Engineer: The target is a GIY-YIG nuclease family protein: MERGGCIYIMSNYQRTTLYIGVTSDLRGRIYEHQNKVYPKSFTSKYNLTLCVYYEVYTSIEEAIDREKQLKKME

The starting nanobody, numbered sequentially rather than by an antibody scheme, is: QVQLQESGGGLVQAGGSLRLSCTTSGFTDSILLLSWFRQAPGEEREFVGRILVVIDLIRYADSVKGRFTISRDNAKNTFYLQMNSLKTEDTAVYYCAAALVGDPNAYWGQGTQVTVSS

Structure prediction before any mutation:
Amino acid sequence: MERGGCIYIMSNYQRTTLYIGVTSDLRGRIYEHQNKVYPKSFTSKYNLTLCVYYEVYTSIEEAIDREKQLKKME
Amino acid sequence: QVQLQESGGGLVQAGGSLRLSCTTSGFTDSILLLSWFRQAPGEEREFVGRILVVIDLIRYADSVKGRFTISRDNAKNTFYLQMNSLKTEDTAVYYCAAALVGDPNAYWGQGTQVTVSS
Repeated sequence: MERGGCIYIMSNYQRTTLYIGVTSDLRGRIYEHQNKVYPKSFTSKYNLTLCVYYEVYTSIEEAIDREKQLKKME
Repeated sequence: QVQLQESGGGLVQAGGSLRLSCTTSGFTDSILLLSWFRQAPGEEREFVGRILVVIDLIRYADSVKGRFTISRDNAKNTFYLQMNSLKTEDTAVYYCAAALVGDPNAYWGQGTQVTVSS
């Protein structure tokens, strides 16, 4: 069964940089960012470990559309 | 109905300054992001800067860093773009755009012309 989707925004402690993402597993994805599971990623490079905002959608397709909209404006 | 209106554009000599305003109205939800873009004739729309309103996190395009400043006045529902040390290449129509909390739509103003003469 397909899970819903979330958009989320990560930032560093000093609030100087942000990353906008989309996931079907918000807790798991935040864990990966916080633990630098992908050490060459943007969030690992800039130490973006704080989730400062999220929105939940009933489908991942809706969340993907929202993420695309927000990325056009950042 | 959600509306954004830019104002403050005009003709200015190189080296001068202008302050643009983006007045927002008709909102049922909070603004998540407010962005400034510009477009010169025959060119694609270019990002200028934005503010992530929830934490007041501001980013500028490299071409305007140190010369332009984004700010806001919550009492007036207005965001500002202070443009200093203007150059002829800053000539464009300037737009503000907003994304709201929990609203899938993007909202755009109609634009205000800025013309920088040498």

Analyst: All structures and outcomes here come from computational prediction, not from measurement.

Engineer: What does Gly102Phe do in the binder's CDR3?

Analyst: It improves predicted binding and becomes the template for the next mutations. Gly102 offers only a backbone hydrogen bond to target Glu55. Phenylalanine keeps that bond and rests against Glu55 too, which may outweigh the contact lost between binder Ala106 and target Gln69.

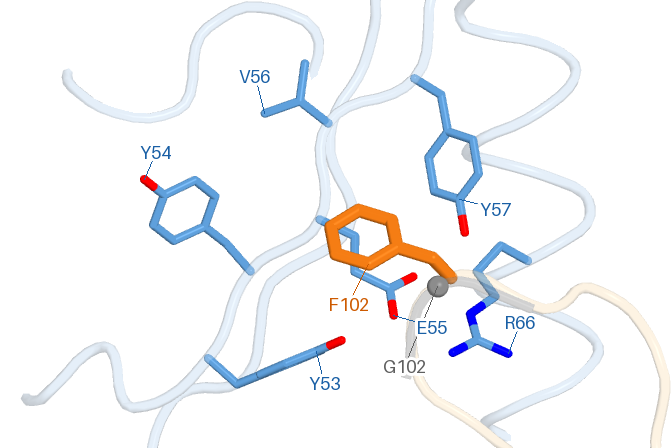
Gly102Phe near target Glu55, with the old side chain gray, the new one orange and target residues blue. These views use one predicted model apiece and draw its polar contacts as dashes; the description keeps to bonds found in a majority of the models.

Engineer: And Phe102Arg at the same position?

Analyst: Predicted binding is unchanged, so Phe102 stays. Arginine preserves both the backbone bond and the packing with target Glu55, and its opposite charge brings no evident benefit.

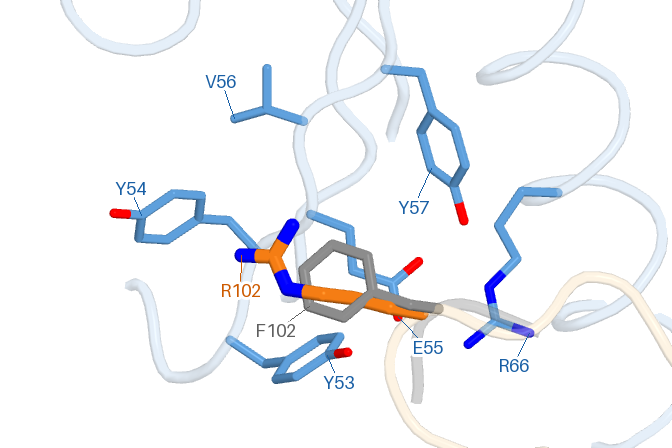
Phe102Arg near target Glu55, Tyr57 and Arg66.

Engineer: What about Ala99Met/Phe102Asn, both in CDR3?

Analyst: This variant underperforms badly in silico. In the template, Ala99 touches target Met73 and Phe102 engages target Glu55. The variant cannot be placed reliably, and neither mutation can be blamed alone.

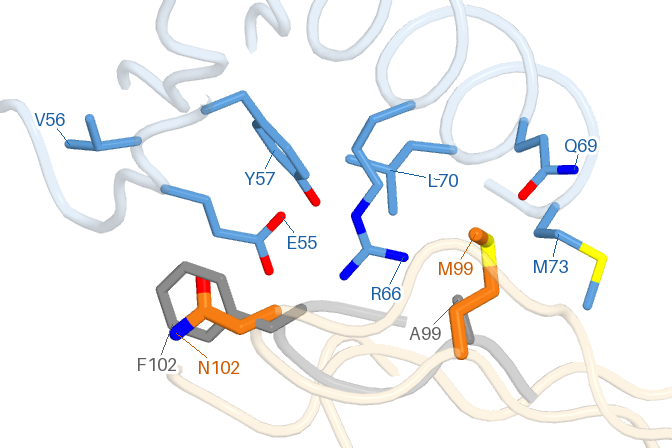
Ala99Met/Phe102Asn with target Glu55, Gln69 and Met73.

Engineer: How does Ser35Met in CDR1 fare?

Analyst: Predicted binding is sharply reduced. Serine hydrogen-bonds to the backbone of target Met73, whereas the variant has no dependable modelled arrangement. Methionine lacks the hydroxyl and may also be too long for the site.

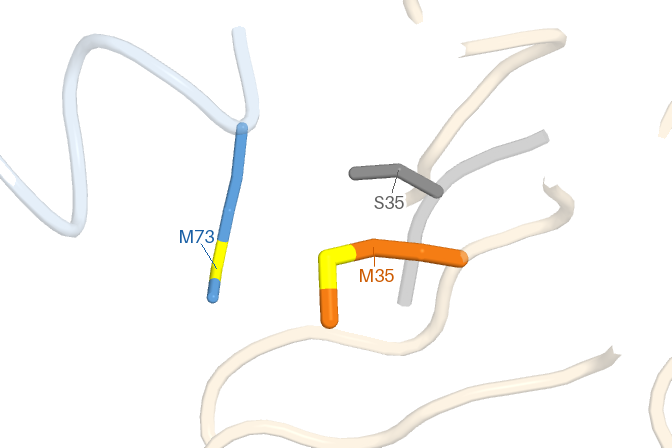
Ser35Met beside target Met73.

Engineer: What happens with Leu32Trp/Arg50Phe, in CDR1 and CDR2?

Analyst: It underperforms by a wide margin in silico. Leu32 normally lies against target Tyr53 and Leu70, and Arg50 against target Leu18 and Glu74. No trustworthy complex emerges with the two aromatics, and their effects cannot be separated here.

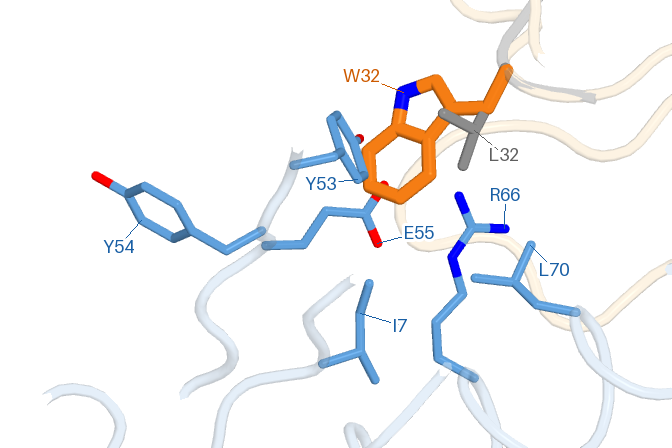
Leu32Trp near target Tyr53 and Leu70, with the variant laid onto the template's pose.

Engineer: And Arg50Glu by itself?

Analyst: Predicted binding is greatly reduced, and the binder's placement becomes uncertain. Arginine sits beside the target's acidic Glu74, so glutamate plausibly turns attraction into repulsion.

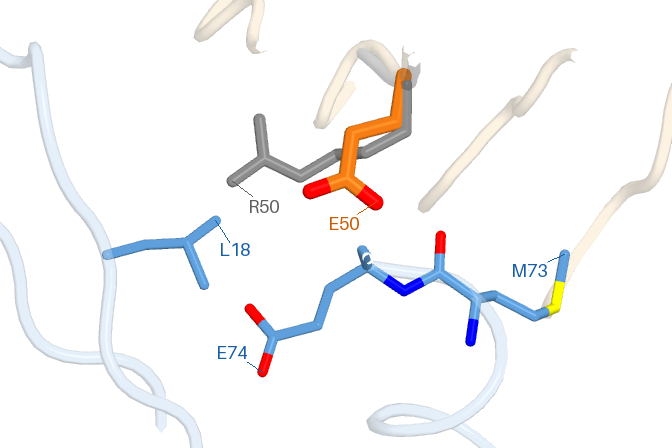
Arg50Glu near target Leu18, Met73 and Glu74, overlaid on the template's pose.

Engineer: What does Leu34Met do in CDR1?

Analyst: It leaves predicted binding unchanged and is not kept. Neither side chain makes lasting contact with the target, which probably explains the indifference.

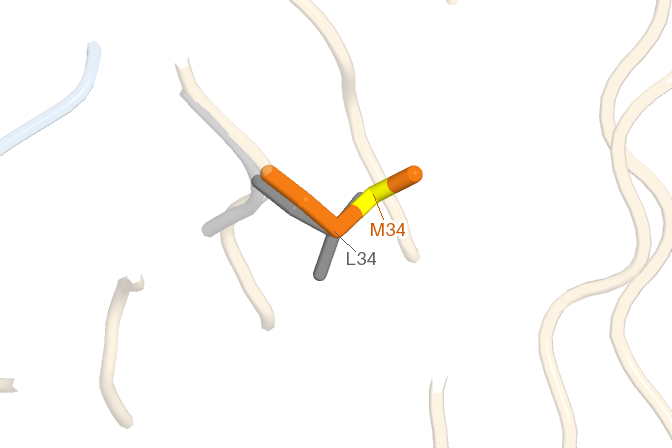
Leu34Met, with no target residue close enough to draw.

Engineer: How about Ile55Tyr in CDR2?

Analyst: It underperforms the template in silico. Isoleucine touches target Arg15 and Val52. Tyrosine keeps Val52 and hydrogen-bonds to its backbone, but gives up Arg15. Elsewhere, binder Phe37 gains contact with target Met73 while binder Arg50 loses its packing against target Glu74. The losses seem to outweigh the new bond.

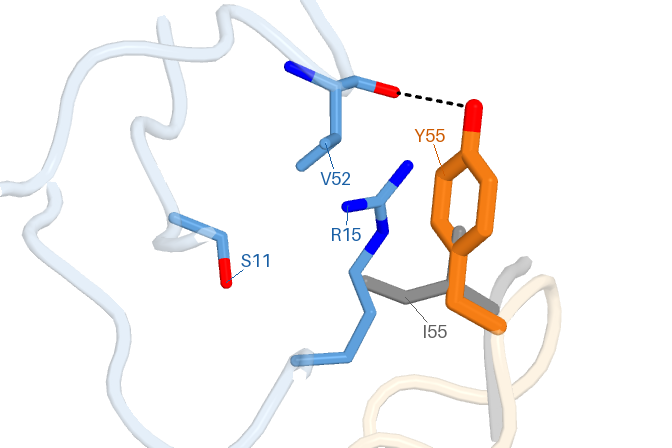
Ile55Tyr with target Ser11, Arg15 and Val52.

Engineer: What comes of Leu52Ser/Phe102Asn, in CDR2 and CDR3?

Analyst: Predicted binding is about the same, so the template stands. Leu52 covers target Ile9 and Leu18, while serine only grazes Leu18. Asn102 stops packing against target Glu55 but makes backbone bonds to both it and target Tyr53. Other binder residues lose contacts with target Arg15, Leu18 and Gln69, while binder Leu33, Ser35 and Phe37 close around target Met73. These changes may cancel out.

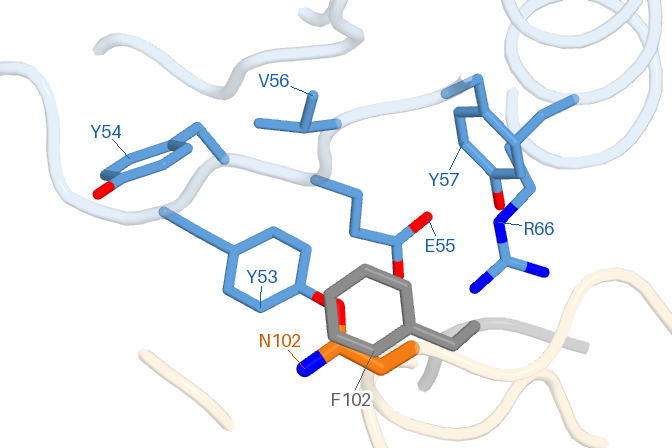
Phe102Asn near target Tyr53, Glu55 and Arg66.

Engineer: And Ser35Ile/Leu52Tyr, in CDR1 and CDR2?

Analyst: Predicted binding is much reduced, with no reliable complex to inspect. The pair removes the hydroxyl that bonds to target Met73 and puts a larger ring where leucine meets target Ile9 and Leu18. Either could be responsible, though the result resembles Ser35Met.

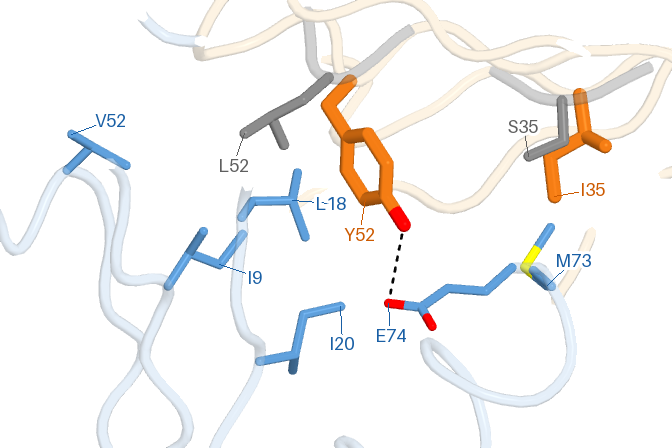
Ser35Ile/Leu52Tyr with target Ile9, Leu18 and Met73.

Engineer: How does Arg50Tyr compare with the template?

Analyst: It underperforms in silico. The binder docks differently, with tyrosine touching target Arg15 and Val52 and bonding to the Val52 backbone, rather than meeting Leu18 and Glu74. Arginine may therefore help set the binder's orientation.

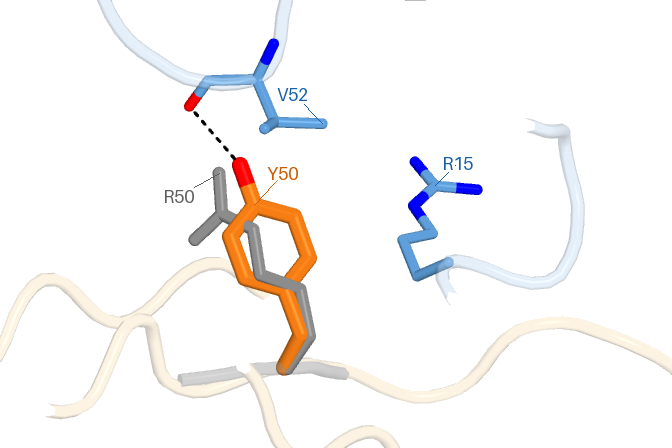
Arg50Tyr near target Arg15 and Val52, with the old binder laid onto the new pose.

Engineer: What about Leu32Tyr in CDR1?

Analyst: Predicted binding drops steeply, and the model finds no convincing placement. Leucine fits against target Tyr53 and Leu70, where a rigid ring with a polar tip may be hard to accommodate.

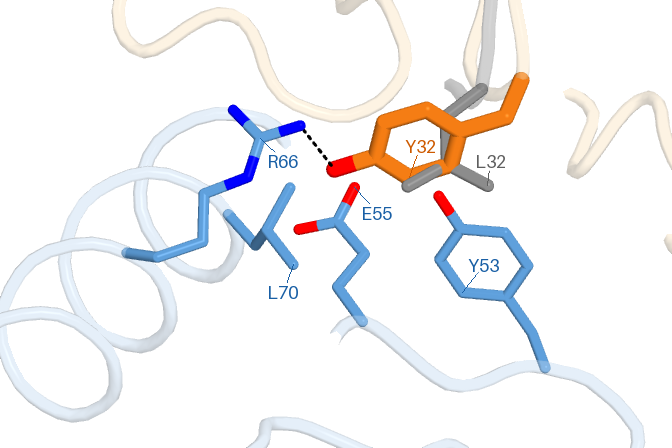
Leu32Tyr near target Tyr53, Arg66 and Leu70.

Engineer: And Ala98Arg in CDR3?

Analyst: That reduces predicted binding. Both residues merely brush target Met73, so the local contacts don't explain it. Binder Leu33, Ser35 and Phe37 gain packing against Met73, but, as with Ile55Tyr, binder Arg50 loses its packing against target Glu74, which may matter more.

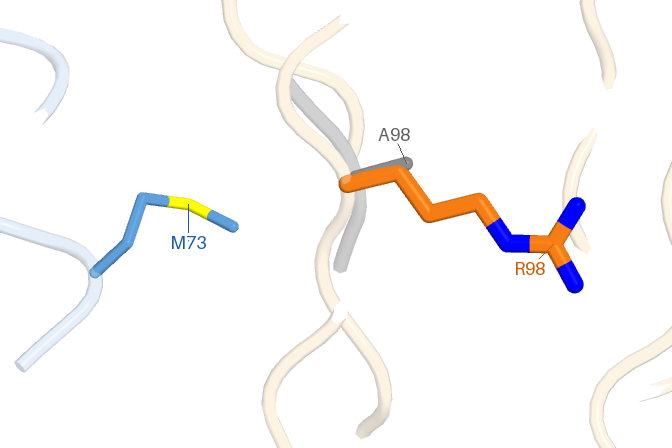
Ala98Arg beside target Met73.

Engineer: Back in CDR1, what does Leu32Arg do?

Analyst: It heavily underperforms in silico, leaving the complex uncertain. The hydrophobic contact with target Tyr53 and Leu70 probably suits a long, charged side chain no better than a large aromatic.

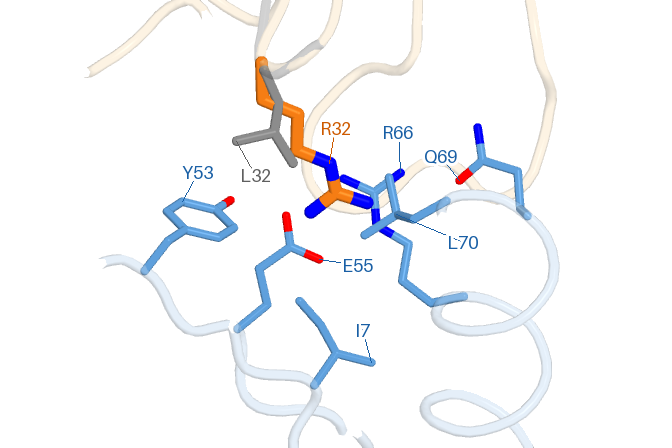
Leu32Arg near target Tyr53 and Leu70, overlaid on the template's pose.

Engineer: What about Ala99Arg/Val101Pro in CDR3?

Analyst: This pair outperforms the template in silico and replaces it. Where alanine touches only target Met73, arginine also reaches target Gln69 and Leu70 and bonds to the Gln69 backbone, despite the like charge of target Arg66 nearby. Proline largely gives up valine's contact with target Tyr53. Binder Phe37 gains target Met73, and binder Asn105 loses its backbone bond to Gln69. Arginine's reach is a plausible explanation, but this variant doesn't isolate it.

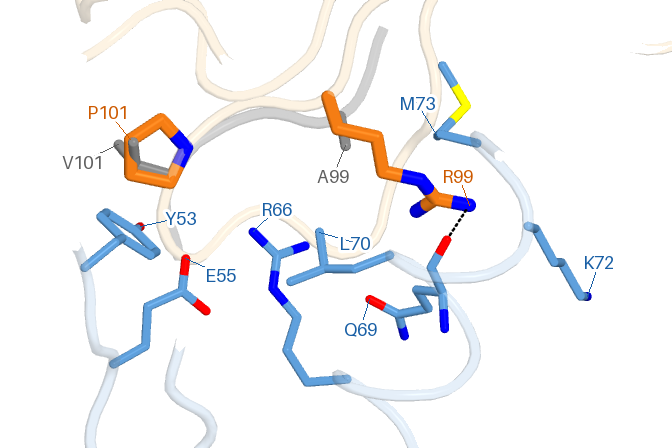
Ala99Arg/Val101Pro with target Tyr53, Arg66, Gln69 and Met73.

Engineer: How does Ala97Val, also in CDR3, fare?

Analyst: Predicted binding is greatly improved, making this the template. Both residues touch target Met73, but valine's extra methyl groups probably fill the space beside it more snugly. Binder Arg50 now also contacts Met73 and binder Arg59 lies against target Glu74, although Arg99 lets go of target Leu70.

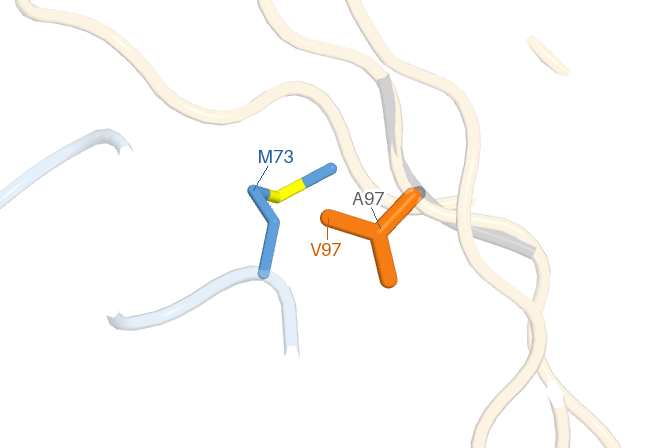
Ala97Val beside target Met73.

Engineer: What does the reversion Pro101Val do?

Analyst: Predicted binding is unchanged, and Pro101 stays. Valine restores packing against target Tyr53 without apparent benefit, which suggests that Arg99 accounts for the earlier pair's gain.

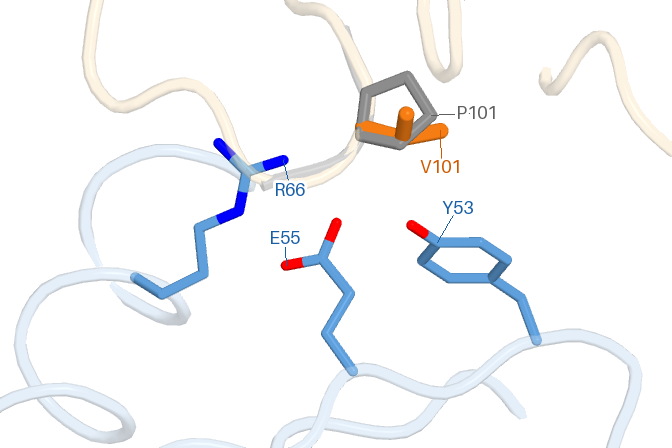
Pro101Val with target Tyr53, Glu55 and Arg66.

Engineer: And Pro101Ser/Phe102Gly?

Analyst: It performs on a par with the template in silico and is not adopted. Serine adds a hydrogen bond to target Tyr53, while glycine keeps the backbone bond to target Glu55 but loses the packing. The new bond may compensate, or the ring may matter less in this template.

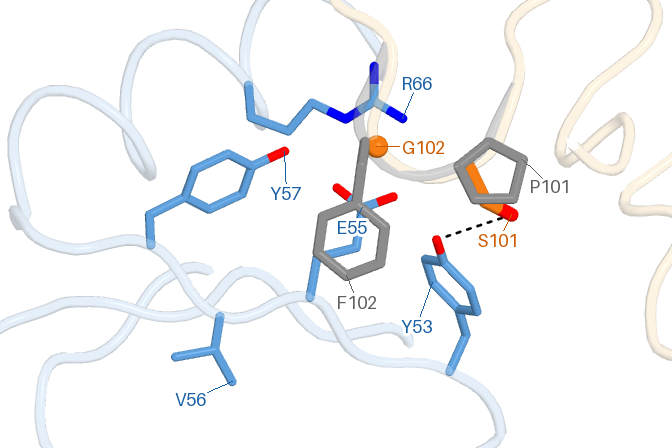
Pro101Ser/Phe102Gly with target Tyr53, Glu55 and Tyr57.

Engineer: Which design comes out best overall?

Analyst: The one carrying Ala97Val/Ala99Arg/Val101Pro/Gly102Phe, which far outperforms the start in silico and has a confidently predicted interface: QVQLQESGGGLVQAGGSLRLSCTTSGFTDSILLLSWFRQAPGEEREFVGRILVVIDLIRYADSVKGRFTISRDNAKNTFYLQMNSLKTEDTAVYYCVARLPFDPNAYWGQGTQVTVSS

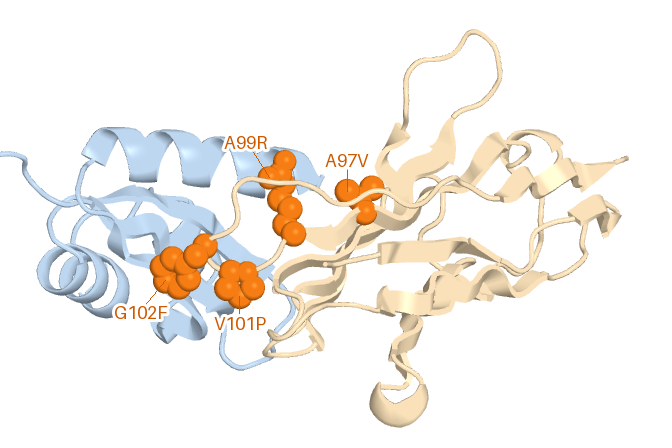
The final complex, with the target pale blue, the binder pale orange and side chains that differ from the start as orange spheres.

Engineer: So what does this target want from a binder?

Analyst: The predictions favor enclosing target Met73 with hydrophobic side chains: binder Leu33, Phe37, Phe47 and especially the compact, branched Val97, with the small Ser35 bonding to the Met73 backbone. Next door, target Glu74 is matched by salt bridges from binder Arg50 and Arg59, and the long Arg99 appears useful for reaching target Gln69.

Aliphatic residues carry much of the remaining surface. Binder Leu32 meets target Tyr53 and Leu70, while binder Leu52, Ile55 and Leu57 cover target Ile9, Arg15 through Leu18, and Val52. The CDR3 backbone bonds to target Glu55 and Arg66, and binder positions 101 and 102 accept varied side chains.

The predictions argue against large aromatics or arginine at binder position 32, larger hydrophobic residues at 35, loss of the positive charge at 50, tyrosine at 55 and arginine at 98.